# Side-chain replacements in a nanobody designed against a bacterial ubiquitin-like domain-containing protein

The starting design was a nanobody (VHH) modelled against a bacterial ubiquitin-like domain-containing protein, possibly a single domain of it. All structures and binding outcomes described here were computed, and none was measured.

Target: MSQISVTLVRADTNQEFDVELPDDASIQELLPALVKELGLPLTGPDGNQVAYELSNKRTGREYKEADSLGSAGTKSGDVLLLTSTFVAGARA

Starting design: QVQLVESGGGLVQAGGSLRLSCAASGFSFNPIVMAWYRQAPGKEREWVAAIYTGSGRTKYADSVKGRFTISRDNAKNTVYLQMNSLKPEDTAVYYCYVNALRVYWGQGTQVTVSA

In silico complex, binder last:
């Protein structure tokens, strides 16, 4: 099992976190742990679900849920951007 | 703070069995993966087995497949390594590993397999 050292950046605050992540875990496995460990909300102020997305700054690629960091070509030292949106179709 | 405490190591005859335990503590502790590594004298530390805590899926190094089993208890604060059909080449210090966005290591427990 391998891990990748990356910098995780909250796009909304520009806070940076140096993390080590398993390269064979799916994004679907990783995102909930990232959200929970960083204390990020699961619901917005109006009760809508928050969707989180992960992208790689070097490659410009958004990760799909079934991707792993390894299968998507992530390298140690990469910067990963964590962005949030409300669930599509929600009204303010 | 997170603390990892291994136990269950010892001296065992080839063909025998041991069960290693790793008790993890730390109340904001949210692991992605728990694993075992080992390091034999004069060698680099190598991965042995992993369990992904969300899915429960497991992975093994080829050298231990079919002989070792990684598992978690229902409380999910302890990980185990059941080692069967032990061989002298399994002799090493075994380290508990946890990834919860940061990597945590235990202090290690010695396993010695005599011929």
């Amino acid at each position: 099992m391998s891990q990748i050292s990356v910098t995780l950046v909250r796009a909304d605050t520009n806070q940076e976190f140096d993390v080590e992540l398993p390269d064979d875990a799916s994004i679907q496995e990783l995102l909930p742990a990232l959200v929970k460990e960083l204390g990020l909300p699961l619901t917005g102020p109006d009760g809508n679900q928050v969707a989180y997305e992960l992208s790689n700054k070097r490659t410009g690629r958004e990760y799909k849920e079934a991707d792993s960091l390894g299968s998507a070509g992530t390298k140690s030292g990469d910067v990963l951007l964590l962005t949030s949106t409300f669930v599509a179709g929600a009204r303010a | 703070q997170v603390q990892l405490v291994e136990s269950g190591g010892g001296l065992v005859q080839a063909g025998g069995s041991l069960r290693l335990s790793c008790a993890a503590s730390g109340f904001s502790f949210n692991p992605i993966v728990m694993a075992w590594y080992r390091q034999a004298p004069g060698k680099e530390r190598e991965w042995v087995a992993a369990i992904y805590t969300g899915s429960g899926r497991t992975k093994y190094a080829d050298s231990v497949k079919g002989r070792f089993t990684i598992s978690r208890d229902n409380a999910k604060n302890t990980v185990y390594l059941q080692m069967n059909s032990l061989k002298p080449e399994d002799t090493a210090v075994y380290y508990c590993y946890v990834n919860a966005l940061r990597v945590y290591w235990g202090q290690g427990t010695q396993v010695t397999v005599s011929a």

Residues are numbered sequentially along each chain, without an antibody numbering scheme. The nanobody covered a target helix, a neighbouring strand and the amino terminus. In CDR1, Asn30 and Ile32 lay against the helix. CDR2 faced the target's acidic Asp24 and Glu29, while in CDR3 Leu101 paired its backbone with the target's strand at Glu20. The binder's Val33, Tyr37, Trp47 and Tyr97 surrounded the target's Met1.

Each design was made from, and compared with, the best one so far, called the template.

## V33Y

The CDR1 replacement V33Y was predicted to be very harmful. Val33 had rested against the target's Met1 and Pro22, whereas the variant could not be placed with confidence. A tyrosine ring may have been too bulky among the existing neighbours.

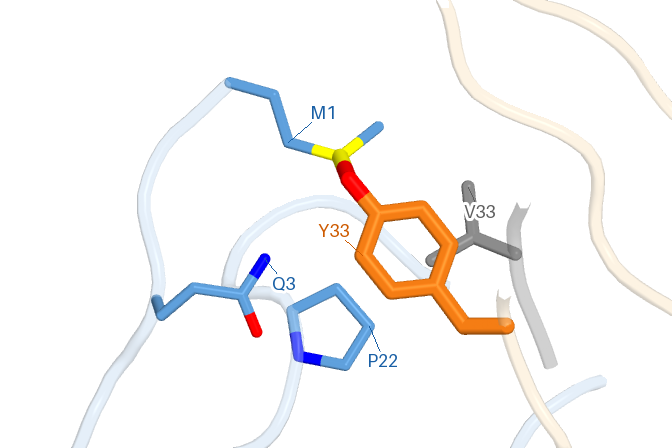
V33Y beside the target's Met1, Gln3 and Pro22, with the old side chain gray, the new one orange and target residues blue. Throughout, dashed lines are the polar contacts of just the one model drawn; the text counts only contacts that most of the models share.

## Y52R

Y52R, in CDR2, was predicted to weaken binding greatly. Tyr52 had hydrogen-bonded to the target's Asp24 and lain against Asp24 and Ala25. Arginine gave no reliable binding position despite the acidic surroundings, suggesting that positive charge could not substitute for the ring and its hydroxyl.

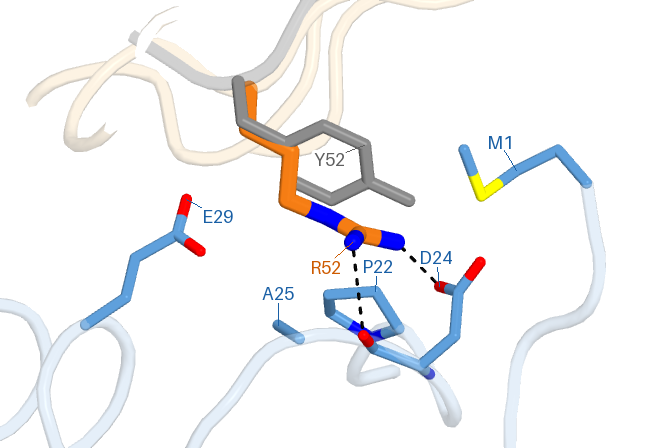
Y52R with the target's Asp24, Ala25 and Glu29.

## K59H

The design carrying K59H in CDR2 was far inferior by the score. Lys59 had formed a salt bridge with the target's Asp24. Histidine, shorter and mostly uncharged at neutral pH, probably could not maintain it, and the modelled complex became uncertain.

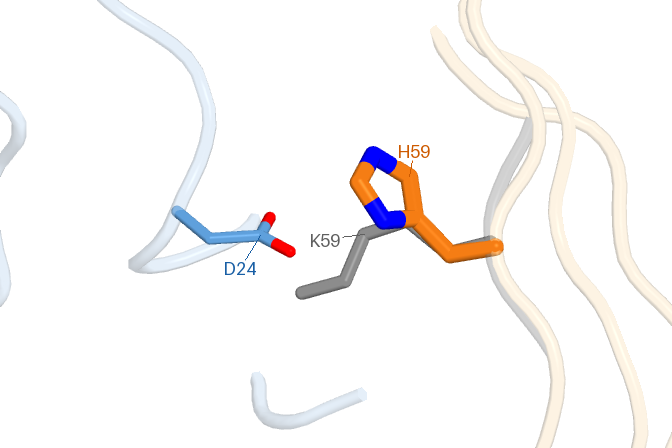
K59H, overlaid on the template's pose, near the target's Asp24.

## I32N

I32N, in CDR1, was predicted to be damaging. Ile32 had filled a nonpolar patch formed by the target's Pro22, Leu30 and Ala33. The variant had no dependable placement, plausibly because a polar amide is costly to bury there.

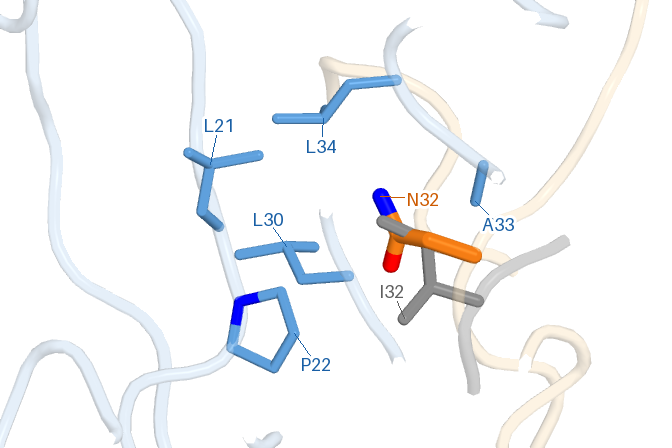
I32N among the target's Pro22, Leu30 and Ala33.

## G54A

The CDR2 replacement G54A was predicted to be helpful. Gly54 had made no lasting contact, whereas Ala54 rested against Glu29 on the target's helix. The methyl group probably filled a small gap and may also have stiffened the loop. This design became the template.

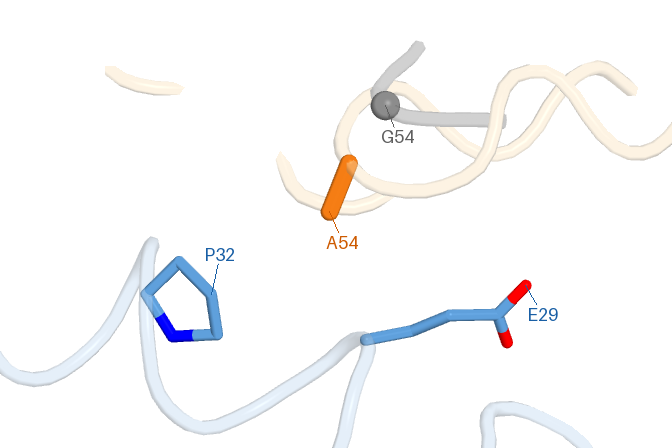
G54A next to the target's Glu29 and Pro32.

## N30G, Y52E and S55R

Combining N30G in CDR1 with Y52E and S55R in CDR2 was predicted to be highly damaging. In the template, Asn30 had engaged the target's Lys36 and Glu37, Tyr52 had hydrogen-bonded to Asp24, and Ser55 to Glu29. No convincing complex emerged. Glu52 may have been repelled by the acidic patch, although no replacement was isolated.

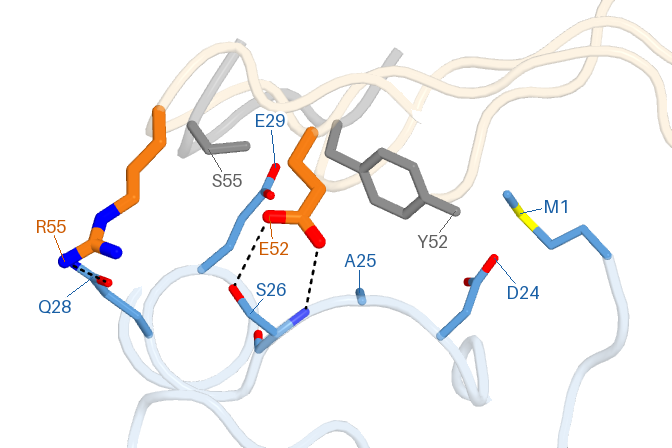
Y52E and S55R with the target's Asp24, Ala25 and Glu29.

## V33P, S55G and N99M

V33P (CDR1), S55G (CDR2) and N99M (CDR3) together were predicted to weaken binding severely. Val33 had touched the target's Met1 and Pro22, while Ser55 had hydrogen-bonded to Glu29 and Asn99 to the Glu20 backbone. Glycine and methionine lack those polar side chains, and proline constrains the backbone; any of these could account for the uncertain placement.

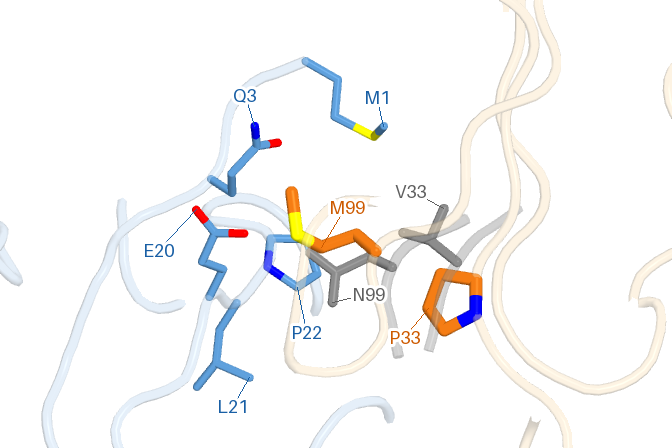
N99M and V33P, overlaid on the template's pose, near the target's Met1, Glu20 and Pro22.

## V33Y with Ala54 present

On the Ala54 template, V33Y was again far inferior by the score. Valine's fit against the target's Met1 and Pro22 gave way to an unresolved binding position, so the CDR2 alanine had not made the ring acceptable.

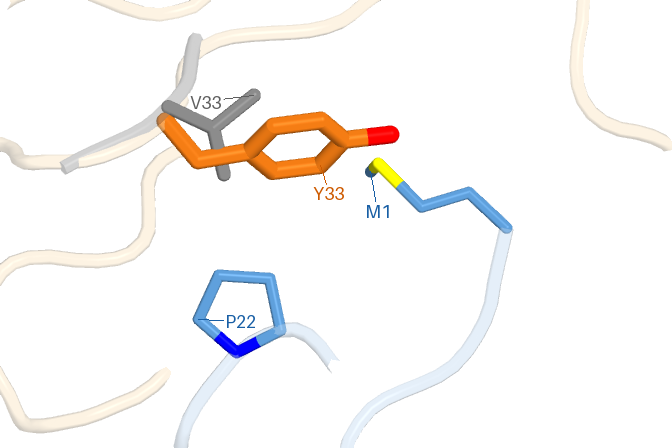
V33Y, overlaid on the template's pose, beside the target's Met1 and Pro22.

## V33I, A50M and N99Y

A design with V33I (CDR1), A50M (CDR2) and N99Y (CDR3) was predicted to be very harmful to the interaction. Val33 and, marginally, Ala50 had contacted the target's Met1, and Asn99 had reached its Glu20 backbone and Pro22. Every new side chain was larger, so crowding may explain why the nanobody found no settled position.

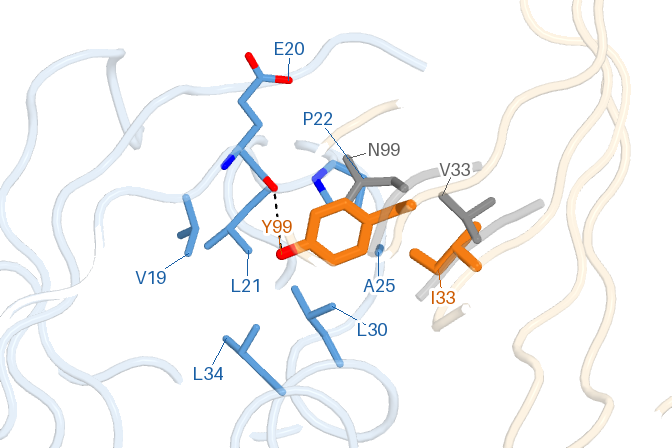
N99Y and V33I near the target's Glu20, Leu21 and Pro22.

## V33R, Y52F and K59H

V33R in CDR1, with Y52F and K59H in CDR2, was predicted to be strongly damaging, and the complex was poorly defined. Arginine brought charge to valine's nonpolar site by the target's Met1 and Pro22, and phenylalanine lacked the hydroxyl for bonding to Asp24. K59H had already been harmful alone, so the other effects could not be judged.

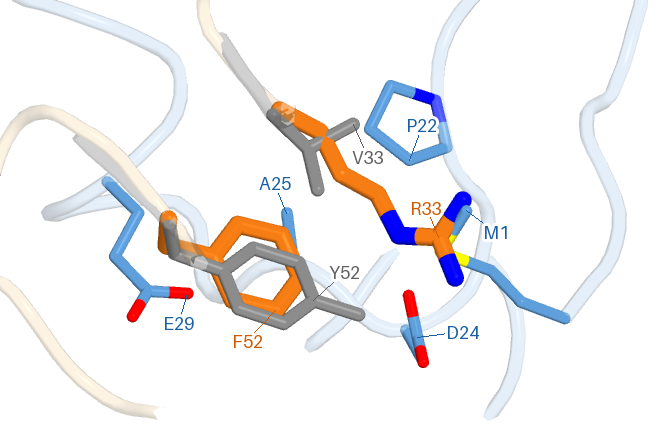
Y52F and V33R, overlaid on the template's pose, with the target's Met1, Pro22 and Asp24.

## F29Y, R102Q and V103I

The combination of F29Y in CDR1 with R102Q and V103I in CDR3 was far inferior by the score. Phe29 had grazed the target's Glu37, whereas Tyr29 lay against Phe17. Gln102 hydrogen-bonded to the target's Asp18 backbone, which arginine had hardly engaged, and Ile103 kept valine's contact with Gln3 and Glu20. However, the binder's Ile32 left the target's Pro22 and Leu30, and Asn30 left Lys36. These losses perhaps outweighed the gains.

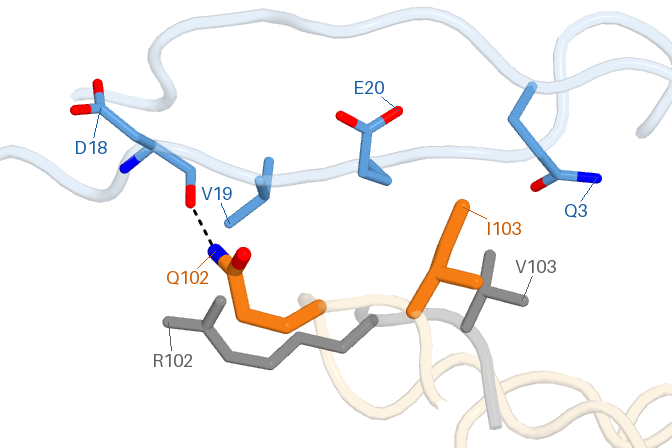
V103I and R102Q along the target's Gln3, Asp18 and Glu20.

## S28A

The CDR1 replacement S28A was predicted to weaken binding markedly. Ser28 had only brushed the target's Glu37, and Ala28 made no stable contact, which hardly explains so large an effect. The binder's Asn30 gained a backbone hydrogen bond to Glu37 but left Lys36, and Ile32 again lost the target's Pro22 and Leu30. The serine hydroxyl may have helped to shape CDR1.

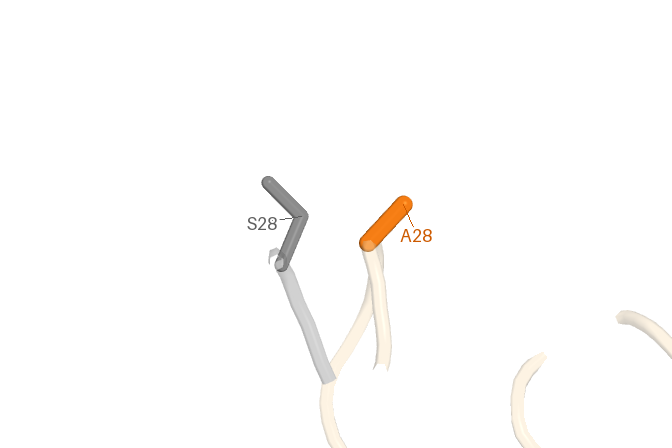
S28A, with the template overlaid on the new pose and no target residue near enough to draw.

## A54H, Y97H and N99V

Introducing A54H in CDR2 with Y97H and N99V in CDR3 was predicted to be very harmful. Ala54 had touched the target's Glu29, Tyr97 had lain against Met1 and hydrogen-bonded to Gln3, and Asn99 had bonded to the Glu20 backbone. Valine's side chain cannot make that bond, one possible reason that no trustworthy placement was found.

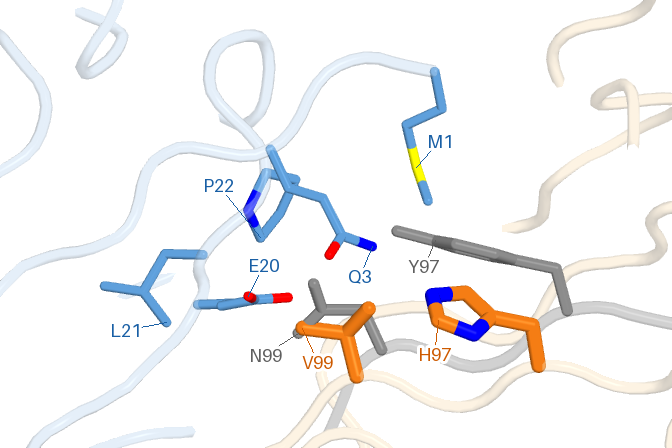
N99V and Y97H near the target's Met1, Gln3 and Glu20.

## S28L, R57K and L101Y

S28L (CDR1), R57K (CDR2) and L101Y (CDR3) were jointly predicted to be severely damaging, leaving the binding position unclear. Ser28 had been peripheral, but Arg57 had linked the target's Asp24 backbone and Glu29, and Leu101 had nestled against its Val19, Leu34 and Glu37. Lysine may not span the same partners, and tyrosine may overfill leucine's site.

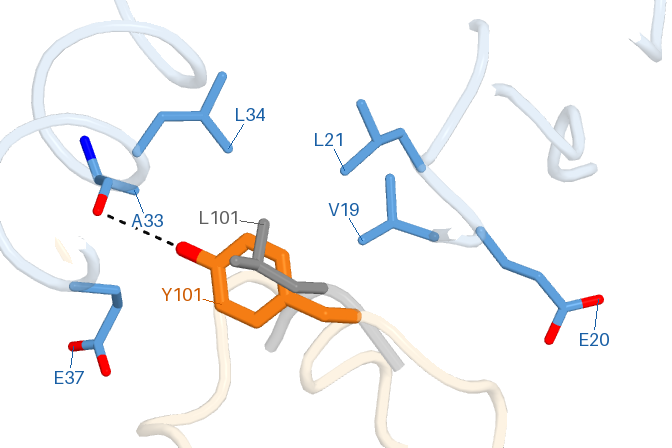
L101Y among the target's Val19, Leu34 and Glu37.

## F29L, A54I and R57E

With F29L in CDR1 and A54I and R57E in CDR2, the design was far inferior by the score. Leu29, like phenylalanine, scarcely reached the target's Glu37, and Ile54 contacted Ala33 instead of Glu29. Glu57 put negative charge beside the target's Glu29, where arginine had formed a salt bridge. Repulsion was a likely contributor, though the binder's Val103 also lost its backbone hydrogen bond to Glu20.

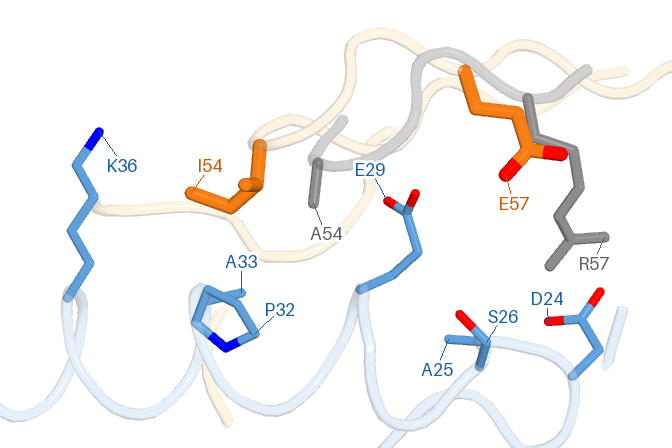
A54I and R57E with the target's Asp24, Glu29 and Ala33.

## S28K, F29Y and V103W

S28K and F29Y in CDR1, with V103W in CDR3, were predicted to weaken binding substantially. Ser28 and Phe29 had only skimmed the target's Glu37, while Val103 had sat against Gln3 and Glu20. Tryptophan might have crowded that strand surface, but without a reliable complex the cause remained open.

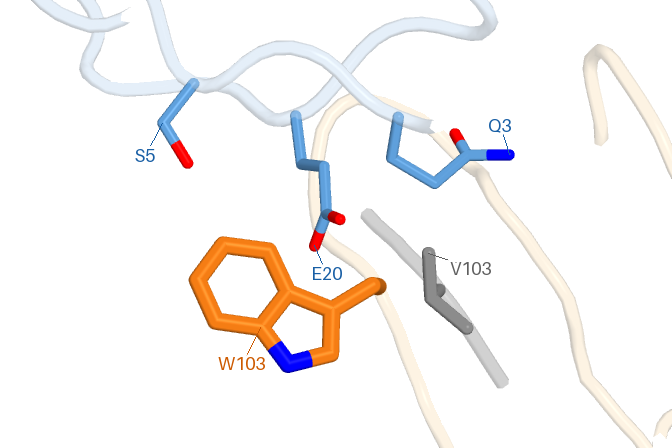
V103W beside the target's Gln3, Ser5 and Glu20.

## S28T, V33Y and Y97Q

S28T and V33Y in CDR1, with Y97Q in CDR3, were predicted to be advantageous. Tyr33 kept valine's contact with the target's Met1 and Pro22 and added a hydrogen bond to Gln3, previously a partner of Tyr97. Gln97 only grazed Met1, and Thr28 retained a hydroxyl but made no persistent contact. The binder's Tyr52 also reached Met1, and Asn99 gained a hydrogen bond to Gln3.

Because V33Y alone had been harmful, removing the ring at position 97 may have made room for one at position 33, although no design separated this from S28T. All three replacements entered the template.

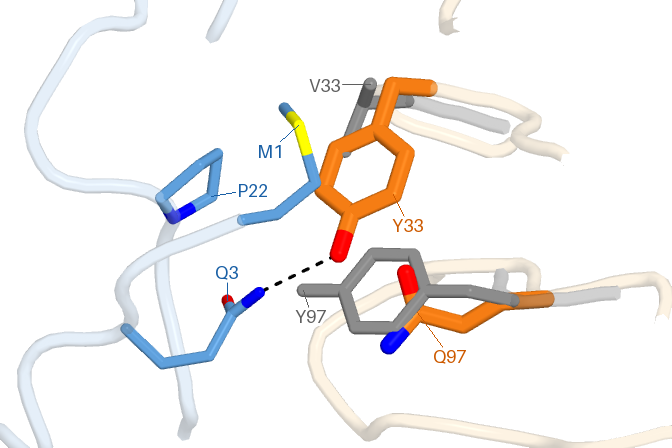
V33Y and Y97Q around the target's Met1, Gln3 and Pro22.

## F29L, Y52W and A54T

F29L in CDR1, with Y52W and A54T in CDR2, was predicted to be highly damaging. Phe29 had been marginal, but Tyr52 had contacted the target's Met1, Ala25 and Glu29 and hydrogen-bonded to Asp24, with Ala54 also against Glu29. The variant lacked a well-defined position, possibly because tryptophan and threonine crowded this closely fitted loop.

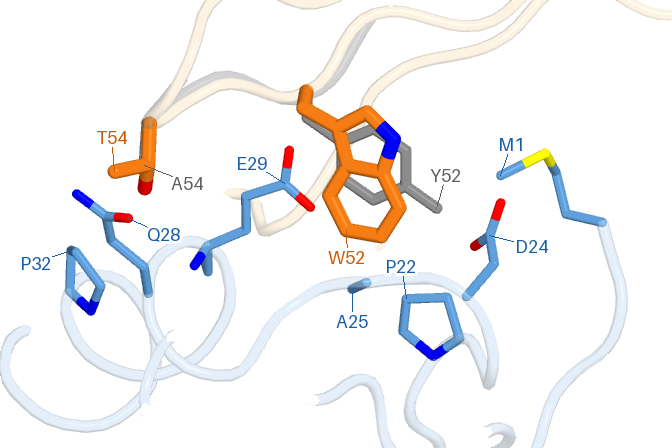
Y52W and A54T, overlaid on the template's pose, near the target's Asp24, Ala25 and Glu29.

## A54V, S55Y and R102K

The design combining A54V and S55Y in CDR2 with R102K in CDR3 was far inferior by the score. Val54 contacted the target's Pro32 and Ala33 rather than Glu29. Tyr55 lay against Gln28 and Glu29 without serine's hydrogen bond, and Lys102 lost arginine's bond to the Asp18 backbone. The binder's Arg57 also released the target's Asp24 backbone, and Leu101 shifted from Leu34 to Leu38. The new packing apparently did not compensate for the lost hydrogen bonds.

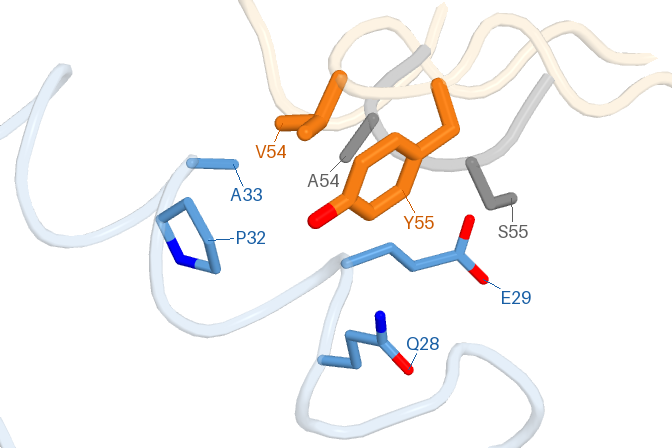
A54V and S55Y against the target's Gln28, Glu29, Pro32 and Ala33.

## The best design and what the target favors

The best design carried S28T, V33Y, G54A and Y97Q. It was far superior to the start by the score, and its interface was predicted with moderate confidence.

Final design: QVQLVESGGGLVQAGGSLRLSCAASGFTFNPIYMAWYRQAPGKEREWVAAIYTASGRTKYADSVKGRFTISRDNAKNTVYLQMNSLKPEDTAVYYCQVNALRVYWGQGTQVTVSA

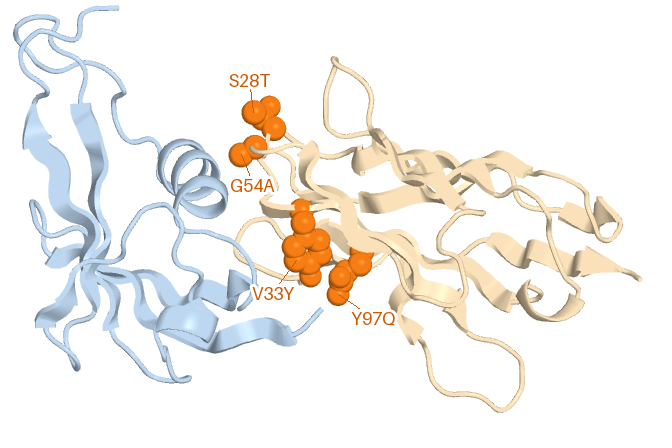
The final complex, with the target pale blue, the binder pale orange and side chains differing from the start as orange spheres.

At the target's acidic Asp24 and Glu29, the predictions favored hydroxyl groups at binder positions 52 and 55, long basic side chains at 57 and 59, and a small alanine at 54. The target's nonpolar surfaces suited aliphatic partners: Ile32 against Pro22, Leu30 and Ala33, and Leu101 against Val19 and Leu34. Its Asp18–Glu20 strand segment took hydrogen bonds from Asn99, Leu101, Arg102 and Val103, all involving backbone atoms. Around the target's Met1, enclosed by Tyr37, Trp47, Ala50 and Tyr52, a tyrosine at position 33 was favored only in company with Gln97 and Thr28.

Single replacements argued against asparagine at 32, arginine at 52, histidine at 59, alanine at 28 and tyrosine at 33 while Tyr97 remained. Less directly, because they appeared only in combinations, the predictions disfavored acidic residues facing the acidic patch, loss of Asn99, and bulkier side chains at 54, 55 and 101.